Biochemist: The target is a YdhG-like domain-containing protein: MQSKATTPDQYINELPEERKEAVSKIRETILNNIPTGFTETMSYGMLGYVVPHTLYADGYHCDPKLPLPFMNVASQKNFIALYHSGIYADPDLLNWFTTEYPKHCKRKLDMGKSCIRFKKLDDIPYELIGELATKMTVQQWIDLYEKNTKK

The starting binder is this nanobody: EVQLLESGGGEVQPGGSLRLSCAASGFTLEDNNMSWYRQAPGKQREWVSTIDDGGFKFYAESVKGRFTISRDNAKNTLYLQMSSLRAEDTAVYYCARNTWGLFLLFSARGADVWGQGTLVTVKP

Here is the predicted structure of the unmutated complex.
């Protein structure tokens, strides 16, 4: 469900009690590992990690008033969703993630065409999520984004 | 054959409502990122709304709070419920399947299947 929260803290506070710990731990993991330059904000009703206009003035091509999106985290009815734009645009990153995933989790990777889904709160690979968060700098994401959208 | 067929367009007074439908064939709509785009005369095609394969819904700022995207998986059909319509909503509306996993990059370049469009006219 898309939240009307205006801050990450409000988003967490308004979650169902059973979701708060897991989403908070994912949030902390991303914040501790994401490269310098990405900014946490609410983005599309989710926790968002974006390239601010100060670092990418063009912003998001679908709505230039919005900063360039990179990662999102959302609590959905039946799962927690992790969005990572780079993993869908970089085959080597995707291969790495899919190869590593079974080393961290009991259940098979549930990866759709838009996001990674965590259906069981006791089977979330926080360490792997942290490693994933390190994998792409602001400039690397900008370059990959432009390669895929401005050609 | 993969096809998308829009319907439900027409003429409406300002403040009115319309529901657009997009019947998908040749693929499972639920397994895909599905979007609505629109093109006003003399303007570039613009993104309106997307429902991703996880069911999360995204809206352009210009339509947020007025339009609702949804799907009926049993009928393999995508919907756009439009309310509080304004003159600037006049456009041909297109249903599309986005192939890119970069859901936050919902652009026309990421769509591989398009419907032929349905015209929505909001009269003065």
């Amino acid at each position: 469900m898309q939240s009307k929260a205006t801050t990450p803290d409000q988003y967490i506070n308004e979650l169902p009690e059973e979701r708060k710990e897991a989403v908070s731990k994912i949030r902390e993991t991303i914040l501790n590992n994401i490269p310098t330059g990405f900014t946490e904000t609410m983005s599309y009703g989710m926790l968002g990690y974006v390239v601010p206009h100060t670092l990418y003035a063009d912003g998001y091509h679908c709505d230039p008033k919005l900063p360039l999106p990179f990662m999102n985290v959302a609590s959905q009815k039946n799962f927690i969703a992790l969005y990572h734009s780079g993993i869908y645009a970089d085959p080597d990153l995707l291969n790495w993630f899919t190869t590593e995933y079974p080393k961290h989790c009991k259940r098979k990777l549930d990866m759709g065409k838009s996001c990674i889904r965590f259906k069981k709160l006791d089977d979330i690979p926080y360490e792997l999520i942290g490693e994933l968060a390190t994998k792409m700098t602001v400039q690397q994401w900008i370059d990959l984004y432009e390669k895929n959208t401005k050609k | 054959e993969v096809q998308l067929l829009e319907s439900g367009g027409g003429e409406v007074q300002p403040g009115g409502s319309l529901r657009l439908s997009c019947a998908a064939s040749g693929f499972t709509l639920e397994d895909n990122n599905m979007s609505w785009y629109r093109q006003a005369p003399g303007k570039q095609r613009e993104w309106v709304s997307t429902i991703d394969d996880g069911g999360f819904k995204f809206y352009a700022e210009s339509v947020k709070g007025r339009f609702t995207i949804s799907r009926d998986n049993a009928k393999n059909t995508l919907y756009l419920q439009m309310s509080s319509l304004r003159a600037e909503d006049t456009a041909v509306y297109y249903c599309a399947r986005n192939t890119w996993g970069l859901f936050l990059l919902f652009s026309a370049r990421g769509a591989d299947v398009w419907g032929q469009g349905t015209l929505v006219t909001v009269k003065p």

Structural biologist: Every structure and binding outcome here is a prediction, with no experimental measurement behind it.

Biochemist: Numbering straight along the nanobody chain, would N33Y help or hurt the interaction with the target?

Structural biologist: Hurt, by prediction. Asn33 in CDR1 rests against the target's Lys113 and hydrogen-bonds to its backbone. With tyrosine, the binder cannot be placed reliably. The ring may be too bulky, but there are no dependable new contacts to confirm that.

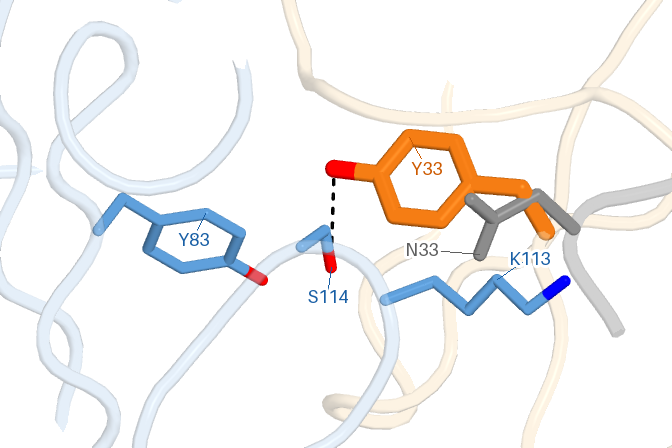
N33Y is shown with target Tyr83, Lys113 and Ser114, with the old side chain gray, the new one orange and target residues blue. Here and below, any dashes link polar atoms that lie close in one sampled model; the text goes by what most predictions agree on, which may be fewer bonds.

Biochemist: Which direction does binding move with N33Y+L104I+F106W?

Structural biologist: Downward, in the model. In CDR3, Ile104 gains contacts that leucine lacked, packing against target Tyr60, Pro69 and Trp141 and making a backbone hydrogen bond to Tyr60. But the binder's Tyr33 only grazes target Lys113 and Ser114, its Trp106 loosens the phenylalanine's packing on target Cys62, and its Asp53 loses a salt bridge to target Arg117. The mutations arrive together, though N33Y is already unfavorable alone.

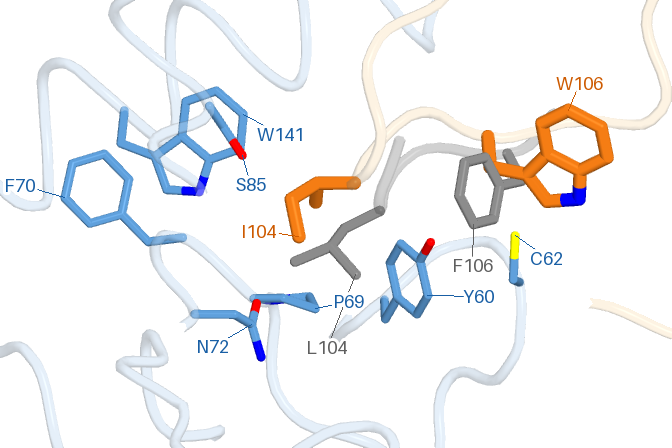
L104I and F106W are shown with target residues including Tyr60, Cys62, Pro69 and Trp141.

Biochemist: What would you expect G101D to do to binding strength, if anything?

Structural biologist: Probably nothing, the prediction says. Gly101 in CDR3 only brushes target Tyr88, Lys113 and Ser114, and aspartate finds no lasting partner. Some polar contacts rearrange elsewhere, without apparent net benefit.

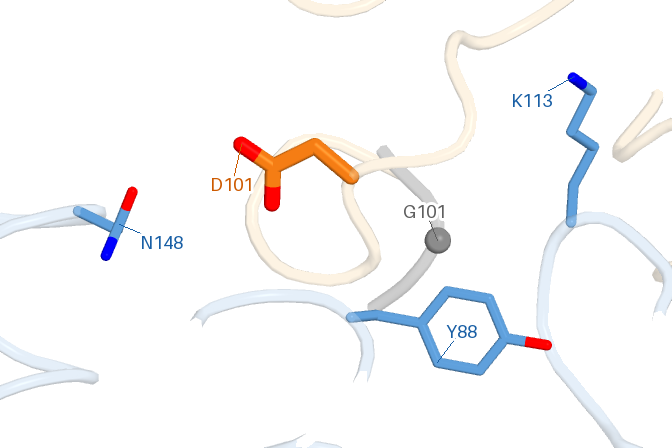
G101D is shown with target Tyr88, Lys113 and Asn148.

Biochemist: Would R109L help or hurt?

Structural biologist: Neither, really, as modelled. Arg109 in CDR3 hardly reaches the target's Lys151, and leucine makes no consistent contact, so there seems little to lose or gain.

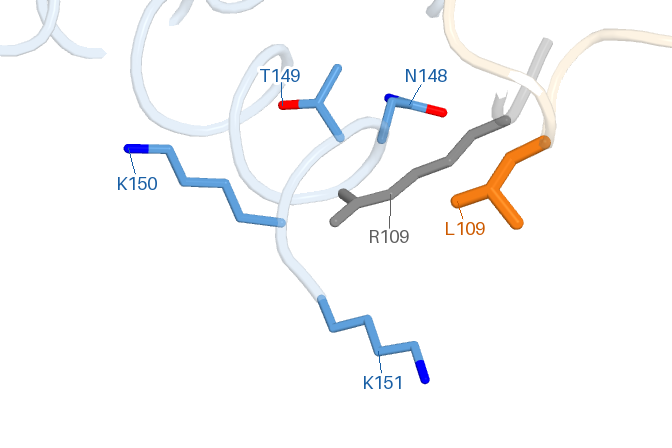
R109L is shown with target Asn148, Thr149, Lys150 and Lys151.

Biochemist: Which way does binding go with R109Q?

Structural biologist: Nowhere; the prediction stays flat. Glutamine exchanges a glancing contact with target Lys151 for one with Thr149. Removing the positive charge near that lysine apparently achieves little, whether the replacement is polar or greasy.

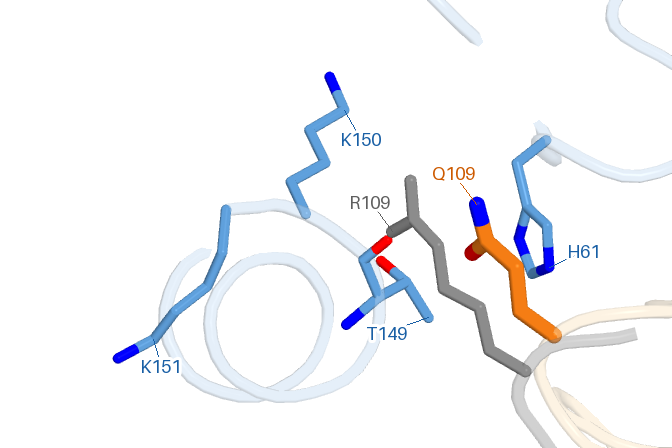
R109Q is shown with target His61, Thr149, Lys150 and Lys151.

Biochemist: What should I expect from L105M?

Structural biologist: Probably no change in predicted binding. Leu105 in CDR3 has no stable hold on the target, and the more flexible methionine merely skims the target's Ser114. The starting design remains the incumbent.

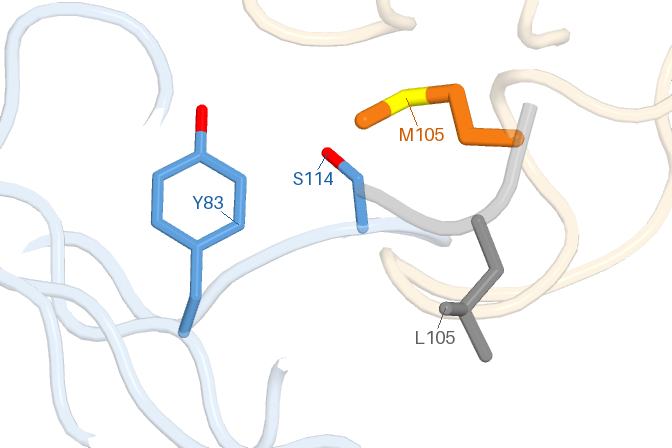
L105M is shown with target Tyr83 and Ser114, with the old binder superimposed on the new pose.

Biochemist: Does F106R help or hurt the interaction?

Structural biologist: It is predicted to help, and this variant becomes the incumbent. The local contacts don't explain why: Phe106 packs against target Cys62, whereas arginine settles on nothing. Elsewhere, binder Asp31 and Asp53 gain hydrogen bonds to the backbones of target Lys113 and Cys115, respectively, while binder Asn33 loses its bond to Lys113 and Asp53 loses its salt bridge.

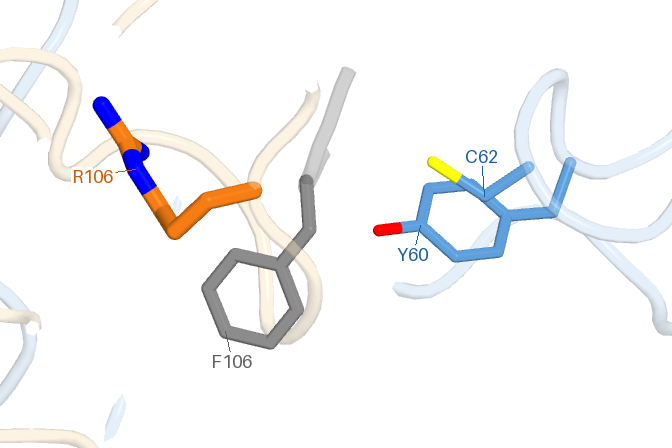
F106R is shown with target Tyr60 and Cys62.

Biochemist: Which direction does binding move with F56M?

Structural biologist: Computed binding stays level. Phe56 in CDR2 lies against target Gln2, Met46, Ala74 and Gln76. Methionine keeps Gln2 and Met46 and reaches Tyr83, so a flexible hydrophobic chain seems an adequate substitute in this pose. The incumbent keeps phenylalanine.

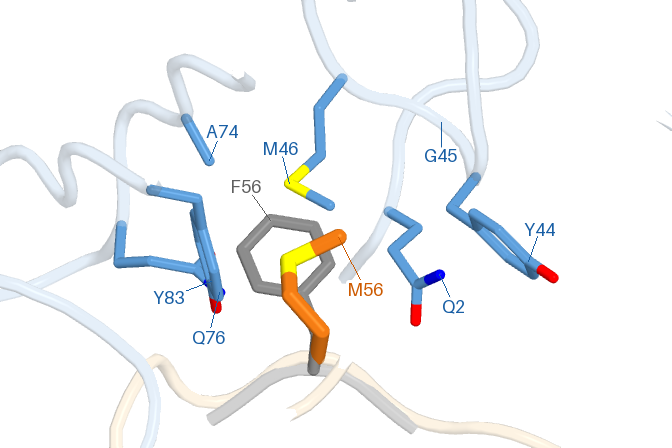
F56M is shown with target residues including Gln2, Met46, Ala74, Gln76 and Tyr83.

Biochemist: What would N32Q do to binding strength?

Structural biologist: Probably nothing, going by the model. Asn32 in CDR1 leans on target Lys113, and the longer glutamine touches it only lightly. Elsewhere, a hydrogen bond gained at target Ser114 may offset one lost at Thr149.

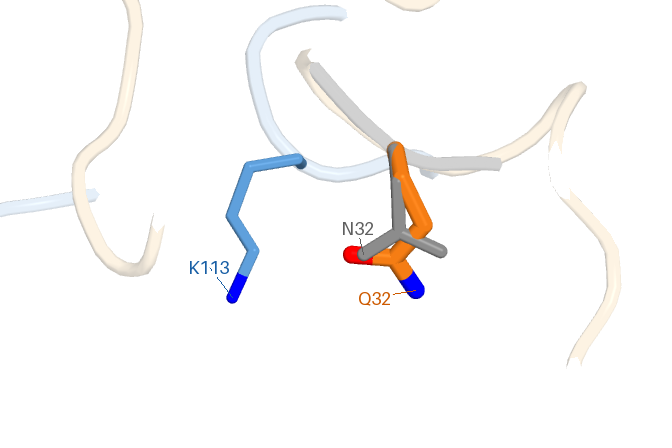
N32Q is shown with target Lys113.

Biochemist: Would N33L help or hurt?

Structural biologist: Neither is predicted. In this incumbent, Asn33 hydrogen-bonds to target Ser114. Leucine packs against that serine instead, while binder Asp52 picks up a hydrogen bond to it. Given the tyrosine result, size may matter more than polarity here, although the backgrounds differ.

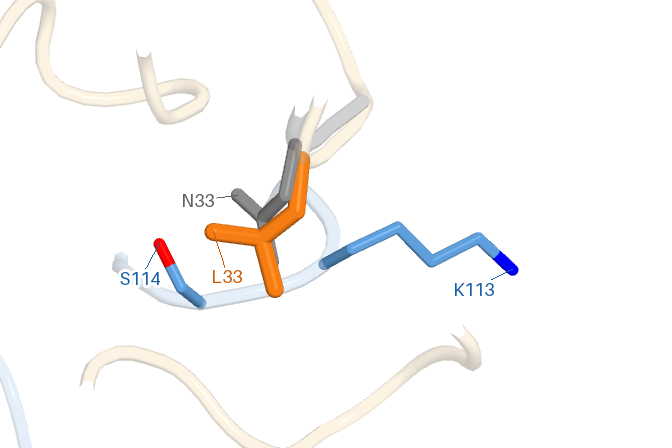
N33L is shown with target Lys113 and Ser114.

Biochemist: Where does binding go with L102I?

Structural biologist: Nowhere much, as computed. Leu102 in CDR3 has no regular partner, while isoleucine packs against target Tyr83 and Ser114 and bonds to the serine through its backbone. Binder Arg109, however, loses the hydrogen bond it now makes to target Thr149, which may cancel the gain. Only F106R is carried forward.

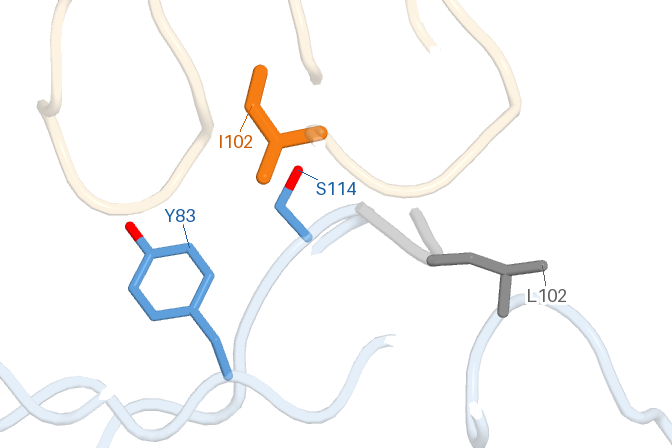
L102I is shown with target Tyr83 and Ser114, with the old binder overlaid on the new pose.

Biochemist: What would you expect G54P+L104I+R109N to do?

Structural biologist: Probably strengthen binding; the prediction makes this the incumbent. In CDR2, Gly54's backbone hydrogen bond to target Gln76 gives way to proline packing against target Phe79 and Cys115. Proline offers a nonpolar ring and may also stiffen the loop. Ile104 brushes target Tyr60, as leucine did, plus His61 and Thr149, while Asn109 gives up the arginine's bond to Thr149.

The whole pose shifts, too. Binder Asn32 and Asn33 hydrogen-bond to target Lys113, framework Trp47 meets target Cys62, and binder Asp31 releases target Lys113 and Arg117. No single mutation can take the credit.

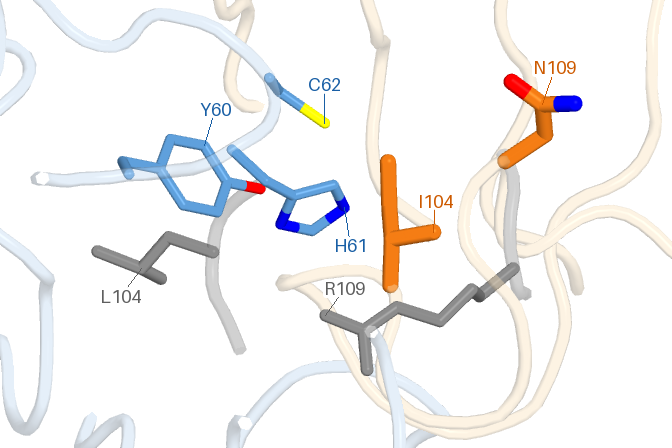
L104I and R109N are shown with target Tyr60, His61 and Cys62, with the old binder superimposed on the new pose.

Biochemist: Would R106L help or hurt the interaction?

Structural biologist: Help, according to the prediction, so leucine joins the incumbent. Arg106 only grazes target Asn148, whereas leucine packs against Cys62, a suitable partner for a nonpolar chain. Phenylalanine reached that cysteine too, yet fared worse than arginine, so leucine's smaller size or the shifted pose may make the difference.

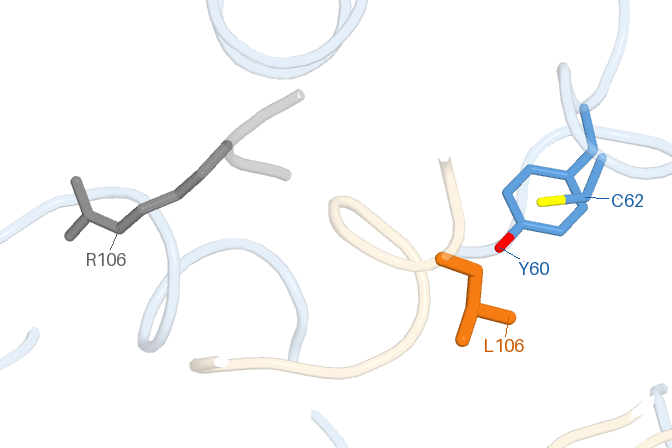
R106L is shown with target Tyr60 and Cys62, with the old binder overlaid on the new pose.

Biochemist: Which direction does binding move with F56M on this incumbent?

Structural biologist: Downward, as modelled. Phe56 now covers target Gln2, Met46, Ala74, Gln76, Phe79, Ala81 and Tyr83. Methionine retains only Gln2, Met46 and Gln76, and binder Ile104 also loses its packing on target Tyr145. The mutation was neutral earlier, presumably because the ring then had less packing to lose.

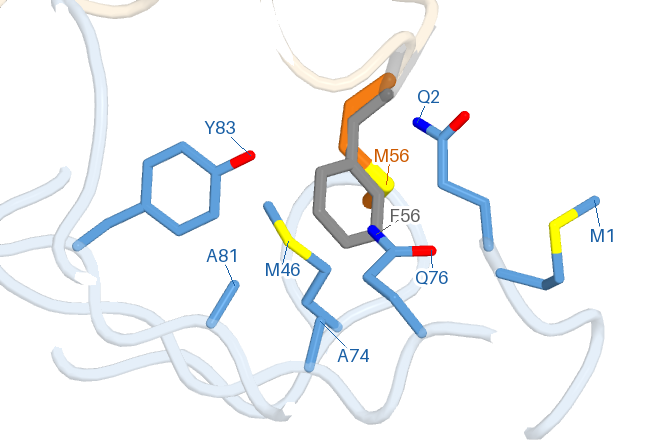
F56M is shown with target residues including Gln2, Met46, Gln76, Ala81 and Tyr83.

Biochemist: What do you expect D52L to do to binding strength?

Structural biologist: Probably weaken it, and the predicted drop is large. Asp52 in CDR2 hydrogen-bonds to target Tyr83 and Ser114, both hydroxyl-bearing residues that suit a carboxylate. Leucine's side chain cannot make those bonds and scarcely meets the serine. Binder Asn32, Asn33 and Asp53 also lose interactions with target Lys113, and Asp53's regained salt bridge to target Arg117 evidently cannot compensate.

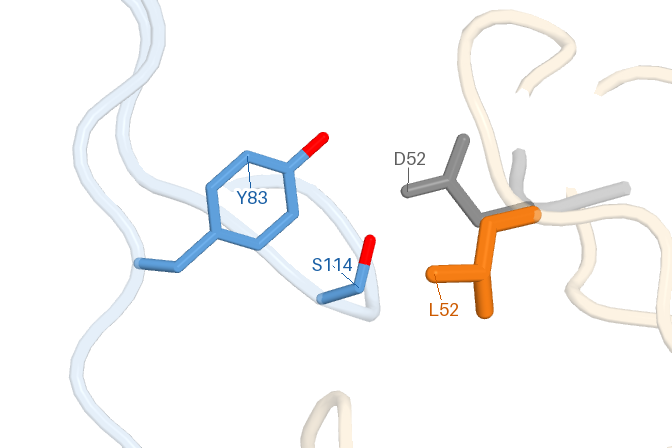
D52L is shown with target Tyr83 and Ser114.

Biochemist: Does F56L help or hurt?

Structural biologist: It is predicted to hurt. Leucine holds on to target Gln2, Met46, Gln76 and Tyr83 but loses Ala74, Phe79 and Ala81. Together with methionine, that suggests hydrophobicity alone is insufficient in this pose, where a broad, flat ring spans the patch better.

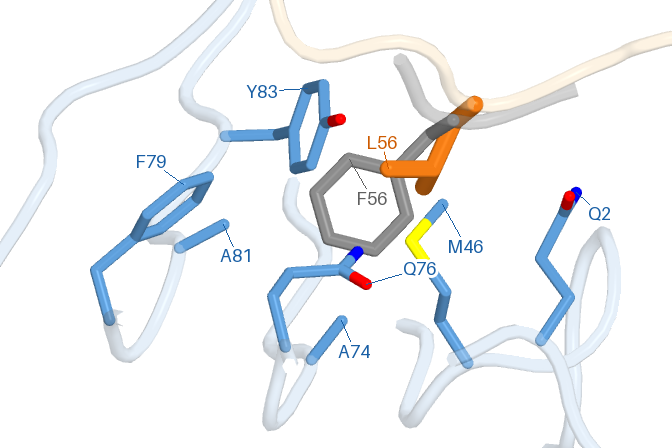
F56L is shown with target Gln2, Met46, Ala74, Gln76, Phe79, Ala81 and Tyr83.

Biochemist: Which way does binding move with G101R?

Structural biologist: Sharply downward, in the prediction. Gly101 now makes a backbone-to-backbone hydrogen bond with target Lys113. Arginine loses it and lies against target Tyr88 instead. Neighboring binder Trp100 loses its bond to Tyr88's backbone and its packing on target Met111, and binder Phe56 slips off target Phe79. A long side chain probably disrupts the loop's close approach. Aspartate was tolerated, but in a design lacking that backbone bond.

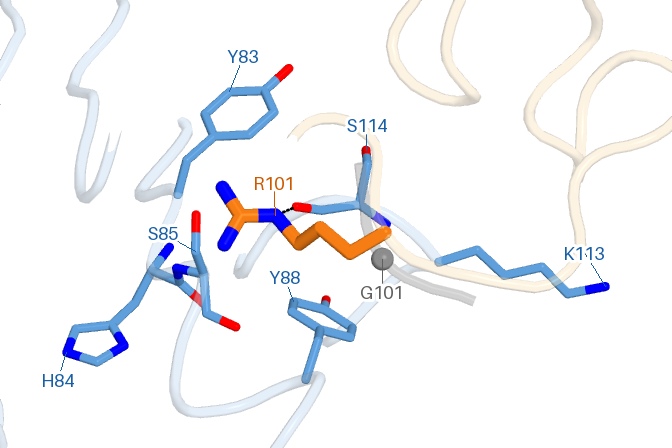
G101R is shown with target residues including Tyr83, Tyr88, Lys113 and Ser114.

Biochemist: Which design comes out best overall?

Structural biologist: The one carrying G54P+L104I+F106L+R109N relative to the start. It is predicted to bind far better, with a confidently modelled interface: EVQLLESGGGEVQPGGSLRLSCAASGFTLEDNNMSWYRQAPGKQREWVSTIDDPGFKFYAESVKGRFTISRDNAKNTLYLQMSSLRAEDTAVYYCARNTWGLFILLSANGADVWGQGTLVTVKP

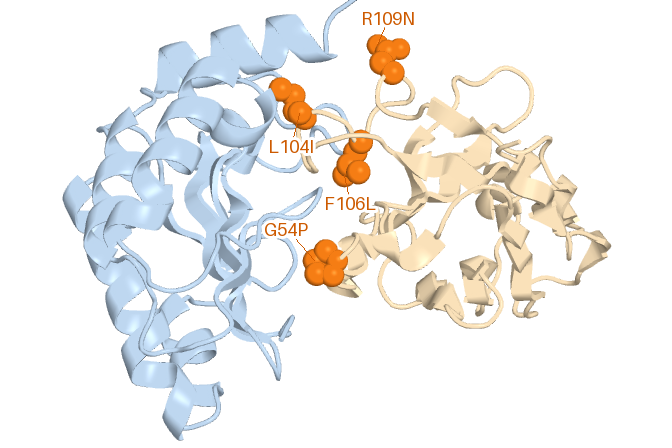
The final complex shows the target in pale blue and the binder in pale orange, with side chains that differ from the start as orange spheres.

Biochemist: So what does this target want from a binder?

Structural biologist: The predictions favor a hydrogen-bond network around target Lys113, Ser114 and Tyr83, supplied by binder Asn32, Asn33, Asp52, Asp53 and the backbone of Gly101. The evidence is strongest for keeping aspartate at 52 and glycine at 101. Alongside that network, they favor an aromatic ring at binder position 56, spanning the patch around target Met46, Phe79 and Tyr83, and a leucine at 106 against target Cys62.

In the final model, binder Pro54 packs against target Phe79, and binder Ile104 against the helical target residues Trp141, Tyr145 and Asn148, though neither mutation is isolated. Binder Phe58 and Phe103 lie against target Tyr44, and binder Trp100 against target Tyr88, but no variant tests them. Single changes at 102, 105 and 109 make little difference where tried.

The predictions argue against tyrosine at binder position 33, leucine at 52, arginine at 101, and methionine or leucine at 56 once the ring is fully engaged. A position that tolerates change in one pose can become demanding in another.